# Editing an antibody Fv against a putative nuclease

The target is the putative nuclease of a predicted toxin-antitoxin system from Hyphomicrobiales.

Target sequence: MRFVVDMNLSPVWTDVLRSDGHDAVHWQDLGPRHARDEEILTRAGEDSRVILTADLDFGEAVVRGRLTAPSVVQLRCGNVDPAEVGQAVLAALREAGGALAGGAVLTIDKDRSRMRRGQQSTSSTDPSDG

Starting Fv, with heavy (HC) and light (LC) chains each numbered sequentially: VH: EVKLHQSGAELVNPGASVKISCKAPGYSFAYHPTEWVKQRPGHGLEWIGEILPFLNIINYNEKFKDKATFTADTSSNTAYMQLSSLTSDDSAVYYCAKRSYRYWGQGTTVTVSS VL: DIELTQSPSSMYASLGERVTITCKASQDIYNSLNWFQQKPGKSPKTLIYHANKLLDGVPSRFSGSGSGQDYSLIISSLEFEDMGIYYCLQNPKIGKTFGGGTKLELK

Folding the sequences together gives this model.
């Protein structure tokens, strides 16, 4: 998968994701350090990148806005140190797989993960997919 | 300037093994991959693979999976690459690098006697 | 595997000249491209990461550009210390590859 790591997470997460076979970049290398969440959401959607963040605001924006991009992974583990939660996060990303697309919001805590969508996964009209 | 420190040059017989060390002073060794790179005279650079110590994630270039073995010792901030079954094609300078190649070791020359 | 094709393989240039070295990837690498300089008998030195981000301490005459499959390293005004071999490296995911190198020599 392709990721952008939010400013509220260590750049170490970029190395963690890359070493597990993902394309990852930290926001500090894409845009301003003090960018508003709107700018990060827009850039992530344009770049087809999933946002990895410790902030609930991205997930709320996707769901409330009924966005089909970007997808968001929210870490609610209390401690977001890769040494503490890195293995669990990587496992949750592997389990989610292709379901982490189309404006999905994956929330990961230490013991479990949950997924929501900005748009309900099946509207009563035809969203054809491959 | 902060540099990675590699072990010294090796002159070895064909069929032997050699173990190259890469010590990372003054920053978090465990949380950044150690990259290994080969350079032969008149050839470019080849990526051998990487190790991310704290998660023990190891990735080999398929070309080197039967040649190289990576280990790491977080207590000494040292990564190791062992090269096995050495041939003349293994005679090269070997580099380690970290932090997305921001830091490079000085290189270790391995010479396999013919 | 992603292949990188560097051009030219070698070149001569004069002091003060603008130098352009290109790197073409076999597929989109999403700006995950680094540029390195290597002087004889020395380790490689990183100049640019993420296609266009200059490392601290690298002279501002160096720049990177490009996107998708096509990338360039530019030296705006060549200095004597810029002689050496230049490499590109793609790093968007596992399976990193280097370009073949460009030897830059004084005319």
């Amino acid at each position: 998968m392709r990721f952008v790591v939010d400013m509220n997470l260590s750049p170490v997460w970029t190395d963690v994701l890359r070493s597990d076979g993902h394309d990852a970049v930290h926001w500090q290398d894409l845009g301003p350090r003090h960018a508003r969440d709107e700018e990060i959401l827009t850039r992530a959607g344009e770049d087809s990148r999933v946002i990895l963040t410790a902030d609930l605001d991205f997930g709320e924006a996707v769901v409330r806005g009924r966005l089909t991009a970007p997808s968001v992974v929210q870490l609610r583990c209390g401690n977001v140190d890769p040494a503490e939660v890195g293995q669990a996060v990587l496992a949750a990303l592997r389990e989610a797989g292709g379901a982490l697309a189309g404006g999905a919001v994956l929330t990961i805590d230490k013991d479990r993960s949950r997924m929501r969508r900005g748009q309900q996964s099946t509207s009563s009209t035809d969203p054809s997919d491959g | 300037e902060v540099k990675l420190h590699q072990s010294g040059a090796e002159l070895v017989n064909p069929g032997a093994s050699v173990k190259i060390s890469c010590k990372a002073p003054g920053y978090s060794f465990a949380y950044h991959p150690t990259e290994w790179v080969k350079q032969r005279p008149g050839h470019g650079l080849e990526w051998i693979g990487e190790i991310l110590p704290f998660l023990n994630i190891i990735n080999y270039n398929e070309k080197f999976k039967d040649k190289a073995t990576f280990t790491a010792d977080t207590s000494s901030n040292t990564a190791y690459m062992q090269l096995s079954s050495l041939t003349s094609d293994d005679s090269a300078v070997y580099y380690c690098a970290k932090r997305s190649y921001r830091y490079w070791g000085q290189g270790t020359t391995v010479t396999v006697s013919s | 595997d992603i292949e990188l094709t560097q051009s030219p393989s070698s070149m001569y240039a004069s002091l003060g000249e603008r130098v352009t070295i290109t790197c073409k990837a076999s597929q989109d690498i999403y700006n995950s491209l680094n540029w390195f300089q290597q002087k004889p008998g020395k380790s490689p030195k990183t100049l640019i990461y993420h296609a266009n981000k200059l490392l601290d301490g690298v002279p501002s005459r160096f720049s990177g550009s490009g996107s998708g499959q096509d990338y360039s390293l530019i030296i705006s005004s060549l200095e004597f210390e810029d002689m050496g071999i230049y490499y590109c490296l793609q790093n968007p995911k596992i399976g990193k590859t280097f370009g073949g190198g460009t030897k830059l020599e004084l005319k």

Every structure and every effect on binding described here comes from computation, not from experiment.

## Step 1: HC Y31F, HC S100E and LC S32N

Is binding to the target worse or better with HC Y31F, HC S100E and LC S32N?

Prediction: Neither; it is about the same. In CDR-H1, Phe31 rests against target Val12 and Ala83, as tyrosine does. In CDR-H3, Glu100 forms a salt bridge with target Arg18, which serine only grazes, but also nears the negative Asp15. In CDR-L1, Asn32 gains a hydrogen bond to target Asp23. Attraction and repulsion may cancel, and the parent sequence stays.

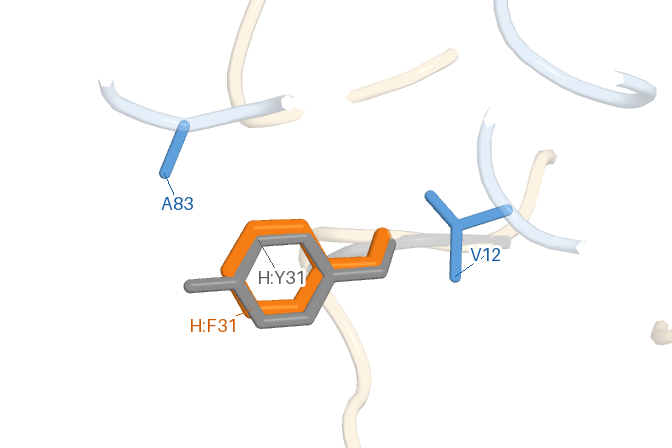
HC Y31F beside target Val12 and Ala83, with the old side chain gray, the new one orange and target residues blue. Only one of the repeated predictions is pictured each time, with dashes for its possible hydrogen bonds; the discussion ignores those that don't recur across predictions.

## Step 2: LC Y30H

Does LC Y30H make the binder–target association less stable?

Prediction: No, stability is about the same. LC Tyr30, in CDR-L1, lies against Arg2 on a target strand. Histidine keeps that contact and adds a hydrogen bond to it, perhaps one worth little more than the bonds to water it replaces. The edit is not kept.

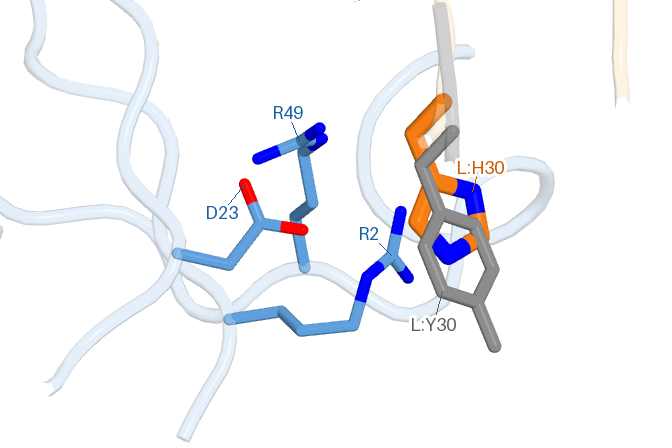
LC Y30H with target Arg2, Asp23 and Arg49.

## Step 3: HC Y31V

If I introduce HC Y31V, does binding go down?

Prediction: Yes, it drops. HC Tyr31 spans Val12 and Ala83, on separate target helices, while the shorter valine reaches only Val12. Losing that nonpolar contact with nothing in return may explain the cost. Tyrosine stays.

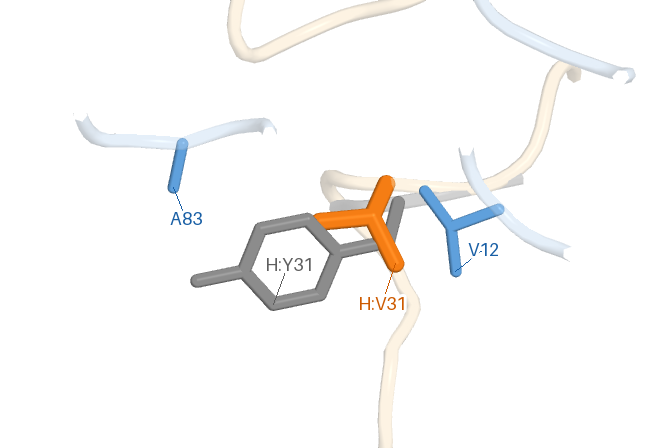
HC Y31V with target Val12 and Ala83.

## Step 4: HC F54H and LC Y30L

Tighter or looser binding after HC F54H and LC Y30L?

Prediction: Much looser, and the complex can no longer be modelled reliably. In the parent sequence, HC Phe54 of CDR-H2 covers target Val16, Pro82 and Ala83, while LC Tyr30 meets target Arg2. A polar histidine may suit that greasy patch poorly, but either edit could be responsible. Both are discarded.

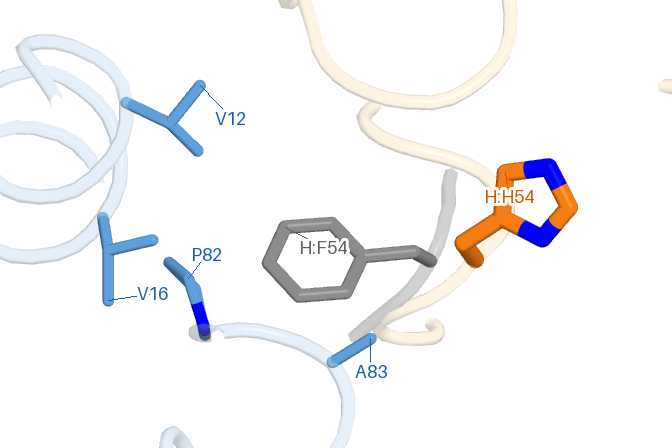
HC F54H laid onto the parent's pose, near target Val12, Val16, Pro82 and Ala83.

## Step 5: HC S100D

Is binding worse or better with HC S100D?

Prediction: Far worse, with no dependable binding arrangement. HC Ser100 sits at the edge of target Asp15 and Arg18. Aspartate may bring negative charge near Asp15 while lacking the reach that lets glutamate pair with Arg18 in step 1. Serine stays.

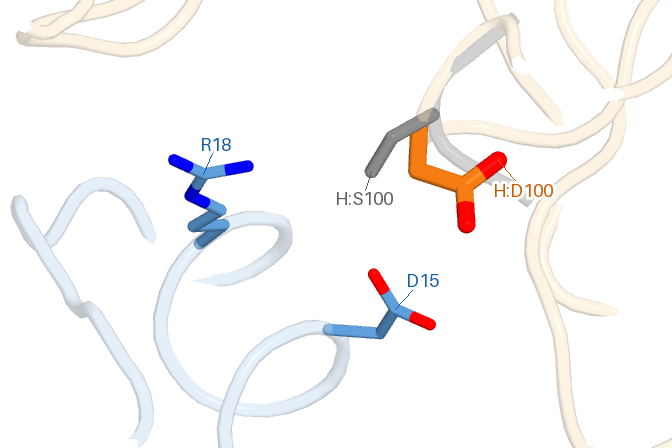
HC S100D laid onto the parent's pose, near target Asp15 and Arg18.

## Step 6: LC S32G

Does LC S32G make the association less stable?

Prediction: No, it changes little. LC Ser32 only brushes target Asp23, so there seems little to lose when glycine leaves no steady contact. Elsewhere, HC Ser100 gains a hydrogen bond to target Arg18. The parent sequence is unchanged.

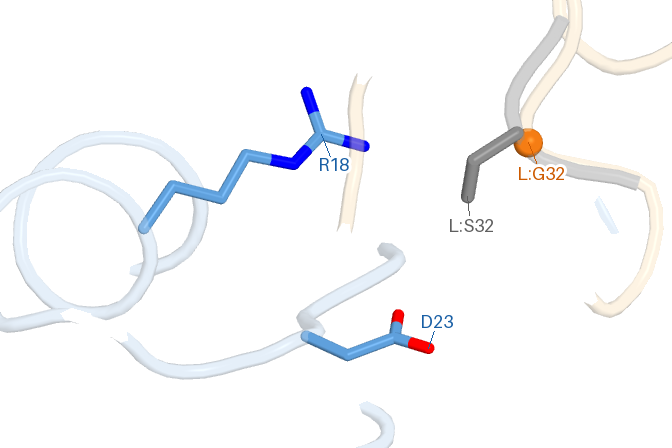
LC S32G with target Arg18 and Asp23.

## Step 7: HC P33L

If I introduce HC P33L, does binding go down?

Prediction: No, it goes up. HC Pro33, in CDR-H1, rests against target Asp15. Leucine does too, and adds a hydrogen bond to it through the backbone. Proline has no backbone NH to donate, which plausibly explains the gain.

Nearby, HC Leu52 now touches target Asp15, HC Phe54 reaches Val12 and HC Ser100 hydrogen-bonds to Arg18. HC Tyr31 lets go of target Ala83, and HC Glu50 loses its bond to Ser19. P33L joins the parent sequence.

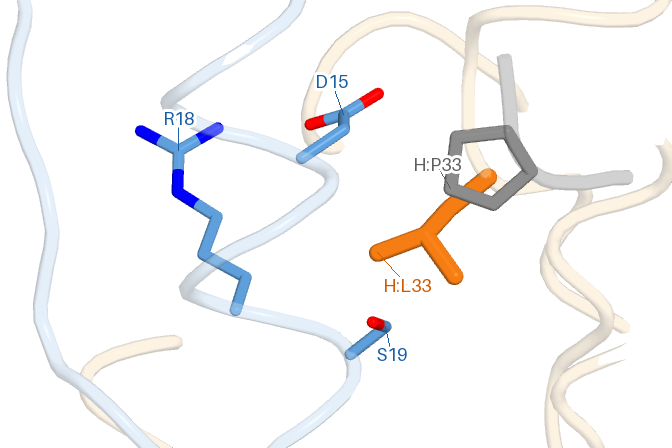
HC P33L with target Asp15, Arg18 and Ser19.

## Step 8: HC Y31R, F54Y and N59S

Tighter or looser binding after HC Y31R, F54Y and N59S?

Prediction: Much looser, with no trustworthy model of the complex. In the parent sequence, HC Tyr31 touches target Val12, HC Phe54 fills the nonpolar patch beside it, and HC Asn59 of CDR-H2 hydrogen-bonds to the backbone of target Ser19. A hydroxyl at 54 might be buried without a partner, and serine at 59 might fall short, but the effects cannot be separated. None is kept.

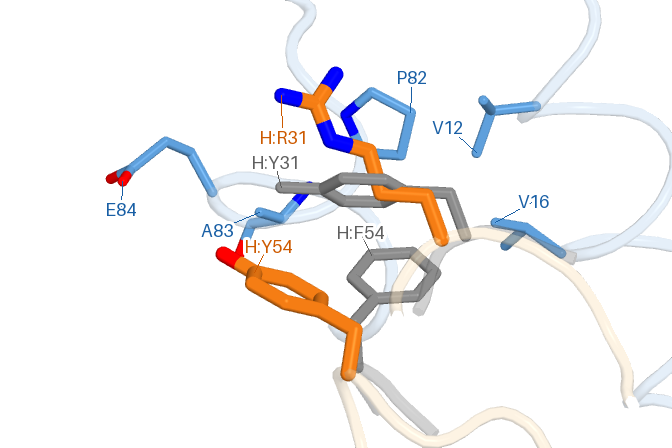
HC F54Y and Y31R laid onto the parent's pose, near target Val12, Val16, Pro82, Ala83 and Glu84.

## Step 9: HC L52I

Is binding worse or better with HC L52I?

Prediction: Far worse, and the Fv's placement becomes uncertain. HC Leu52, in CDR-H2, fits against Asp15, Val16 and Ser19 along one target helix. Isoleucine is equally large and also hydrophobic but branches closer to the backbone, so shape probably matters here. Leucine stays.

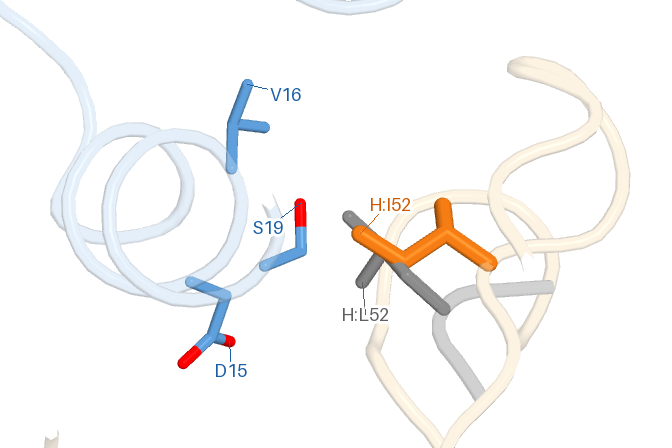
HC L52I with target Asp15, Val16 and Ser19.

## Step 10: HC F54M

Does HC F54M make the association less stable?

Prediction: No, it becomes more stable. Methionine keeps phenylalanine's contacts with target Pro82 and Ala83 but gives up Val12 and Val16, and HC Leu55 also leaves Val16. Meanwhile, HC Tyr31 settles against target Asp81 and Pro82 and hydrogen-bonds to Asp81. A flexible side chain that is still nonpolar may give this neighbour room to fit. F54M is carried forward.

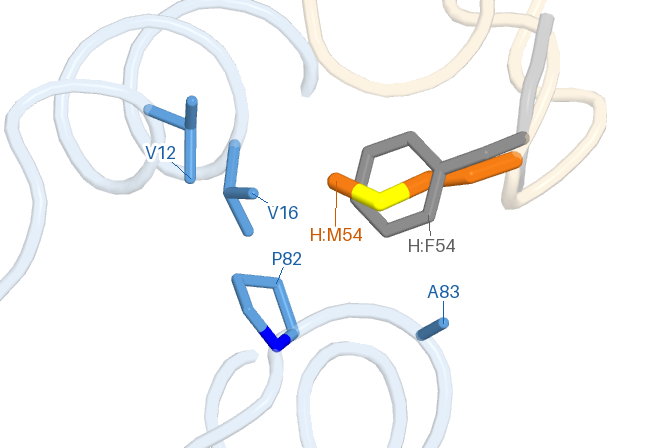
HC F54M with target Val12, Val16, Pro82 and Ala83.

## Step 11: HC L33Y and N59W

If I introduce HC L33Y and N59W, does binding go down?

Prediction: Yes, sharply, and no convincing complex emerges. In the parent sequence, HC Leu33 lies against target Asp15 and Ser19, and HC Asn59 bonds to the Ser19 backbone. Large rings may crowd this helix face, though neither edit is tested alone. Both are dropped.

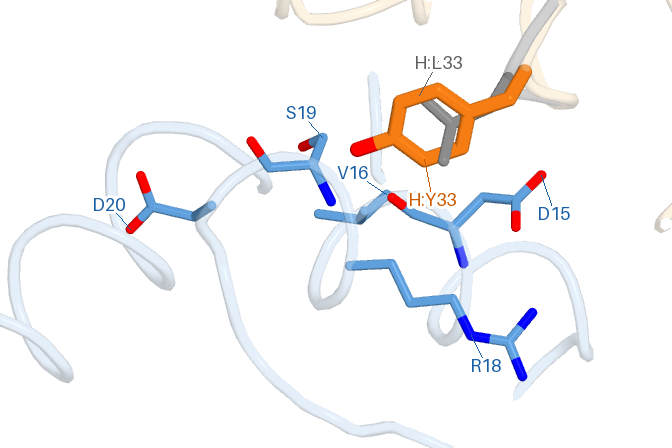
HC L33Y laid onto the parent's pose, near target Asp15, Val16, Arg18, Ser19 and Asp20.

## Step 12: HC Y31F

Tighter or looser binding after HC Y31F on its own?

Prediction: Looser. HC Tyr31 now touches target Val12, Asp81, Pro82 and Ala83 and hydrogen-bonds to Asp81. Phenylalanine retains only Val12. HC His32 also loses target Val12, while HC Leu55 regains Val16. The hydroxyl seems to hold the ring by Asp81, a role it does not have in step 1. Tyrosine stays.

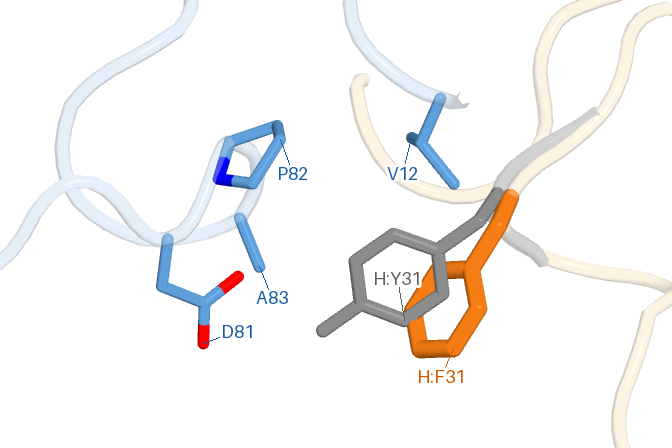
HC Y31F with target Val12, Asp81, Pro82 and Ala83.

## Step 13: HC Y31E, LC Y30H and LC P92G

Is binding worse or better with HC Y31E, LC Y30H and LC P92G?

Prediction: Better. HC Glu31 keeps only target Val12, giving up tyrosine's hold around Asp81. LC His30 stays against target Arg2, hydrogen-bonds to it and adds a backbone bond to Arg49. In CDR-L3, Gly92 loses proline's packing and backbone bond with target Asp23, and merely skims His22 and Asp23. HC Leu55 regains target Val16.

With so much lost, the contacts do not readily explain the gain, and Y30H alone is neutral in step 2. All three edits enter the parent sequence, with none individually credited.

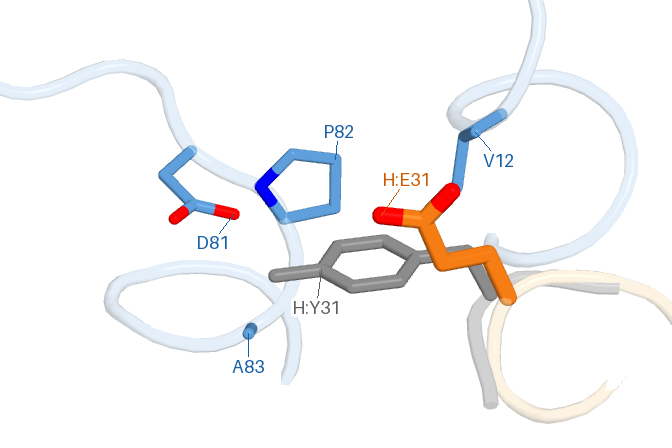
HC Y31E with target Val12, Asp81, Pro82 and Ala83.

## Step 14: HC S100D, LC S32G and LC H50N

Do HC S100D, LC S32G and LC H50N make the association less stable?

Prediction: Yes, it becomes less stable. HC Asp100 loses serine's hydrogen bond to target Arg18, and LC Gly32 loses the one serine now makes to Asp23. In CDR-L2, His50 lies against target Val25 and Leu30, whereas asparagine only brushes Val25 and Asp29.

Hydrogen bonds also vanish from HC His32 to target Asp15, LC His30 to Arg49 and LC Tyr49 to Asp29. HC Arg99 comes up against the like-charged target Arg18. The cost may be shared among the edits, and none is kept.

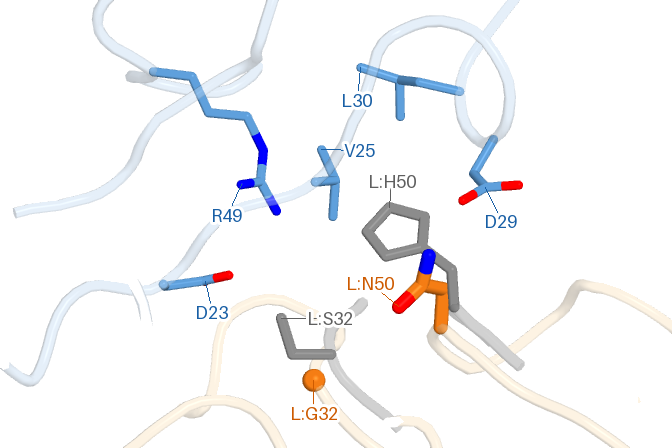
LC H50N and S32G with target Asp23, Val25, Asp29, Leu30 and Arg49.

## Step 15: HC E31R

If I introduce HC E31R, does binding go down?

Prediction: No, it holds roughly steady. Arginine touches target Val12, as glutamate does, and adds a salt bridge to Asp81. Shedding water and restraining a long side chain may offset that attraction. Glutamate stays.

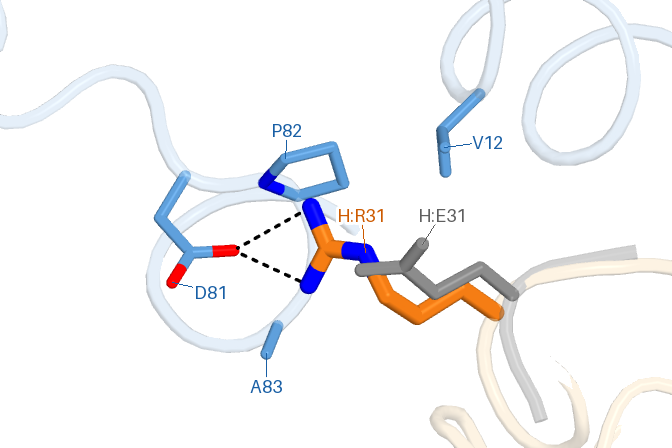
HC E31R with target Val12, Asp81, Pro82 and Ala83.

## Step 16: HC L55M and LC Y49I

Tighter or looser binding after HC L55M and LC Y49I?

Prediction: Tighter. In CDR-H2, Met55 preserves leucine's contacts with target Val16, Gly86 and Gln87, including the backbone hydrogen bond to Gln87, and extends to Leu90. In the LC framework, Ile49 still touches target Asp29 but loses tyrosine's hydrogen bond. LC Ser32 gains a bond to target Arg49, and LC Lys53 comes to rest against Asp29. Methionine's longer nonpolar reach is a plausible contributor, though it is not isolated. Both edits are kept.

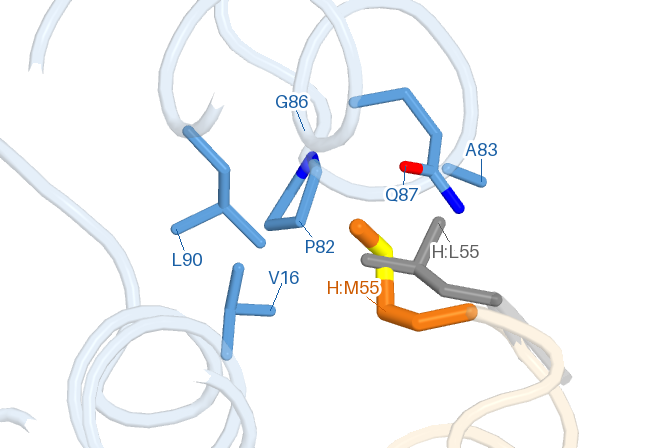
HC L55M with target Val16, Pro82, Ala83, Gly86, Gln87 and Leu90.

## The resulting design

The best design overall carries HC Y31E, P33L, F54M and L55M, with LC Y30H, Y49I and P92G. It is predicted to bind far better than the starting Fv, and its interface is modelled with confidence.

Final sequence: VH: EVKLHQSGAELVNPGASVKISCKAPGYSFAEHLTEWVKQRPGHGLEWIGEILPMMNIINYNEKFKDKATFTADTSSNTAYMQLSSLTSDDSAVYYCAKRSYRYWGQGTTVTVSS VL: DIELTQSPSSMYASLGERVTITCKASQDIHNSLNWFQQKPGKSPKTLIIHANKLLDGVPSRFSGSGSGQDYSLIISSLEFEDMGIYYCLQNGKIGKTFGGGTKLELK

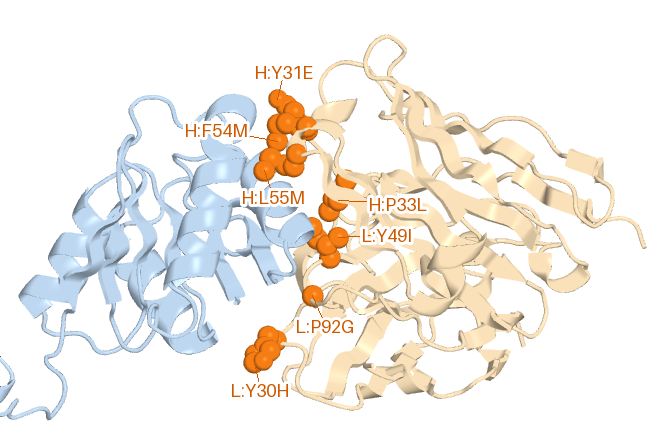
The whole final complex, with the target pale blue, the binder pale orange and side chains that differ from the start as orange spheres.

## What does this target want from a binder?

The predictions favor a close HC fit along the target helix bearing Val12, Asp15, Val16, Arg18 and Ser19. HC His32 and the Leu33 backbone hydrogen-bond to Asp15, Leu52 and Ile57 supply nonpolar packing, Asn59 bonds to the Ser19 backbone, and the small, neutral Ser100 bonds to Arg18. Against the target helix running from Pro82 to Leu90, they favor flexible nonpolar side chains: methionine at HC 54 and, with less direct evidence, at HC 55. HC 31 contacts target Val12 throughout the modelled complexes, but its best side chain depends on its surroundings.

On the LC side, the favored design offers hydrogen-bonding His30 and Ser32 to target Arg2, Asp23 and Arg49, and the His50 ring to Val25 and Leu30. Target Asp29 is met by LC Ile49 and Lys53 and forms a salt bridge with HC Arg102.

The predictions argue against proline at HC 33, isoleucine at HC 52, aspartate at HC 100, and swapping HC Tyr31 alone for valine or, once it bonds to target Asp81, phenylalanine. Polar rings at HC 54 and bulky aromatics at HC 33 and 59 are suspect, though seen only in combinations. An added hydrogen bond or salt bridge does not by itself ensure better predicted binding.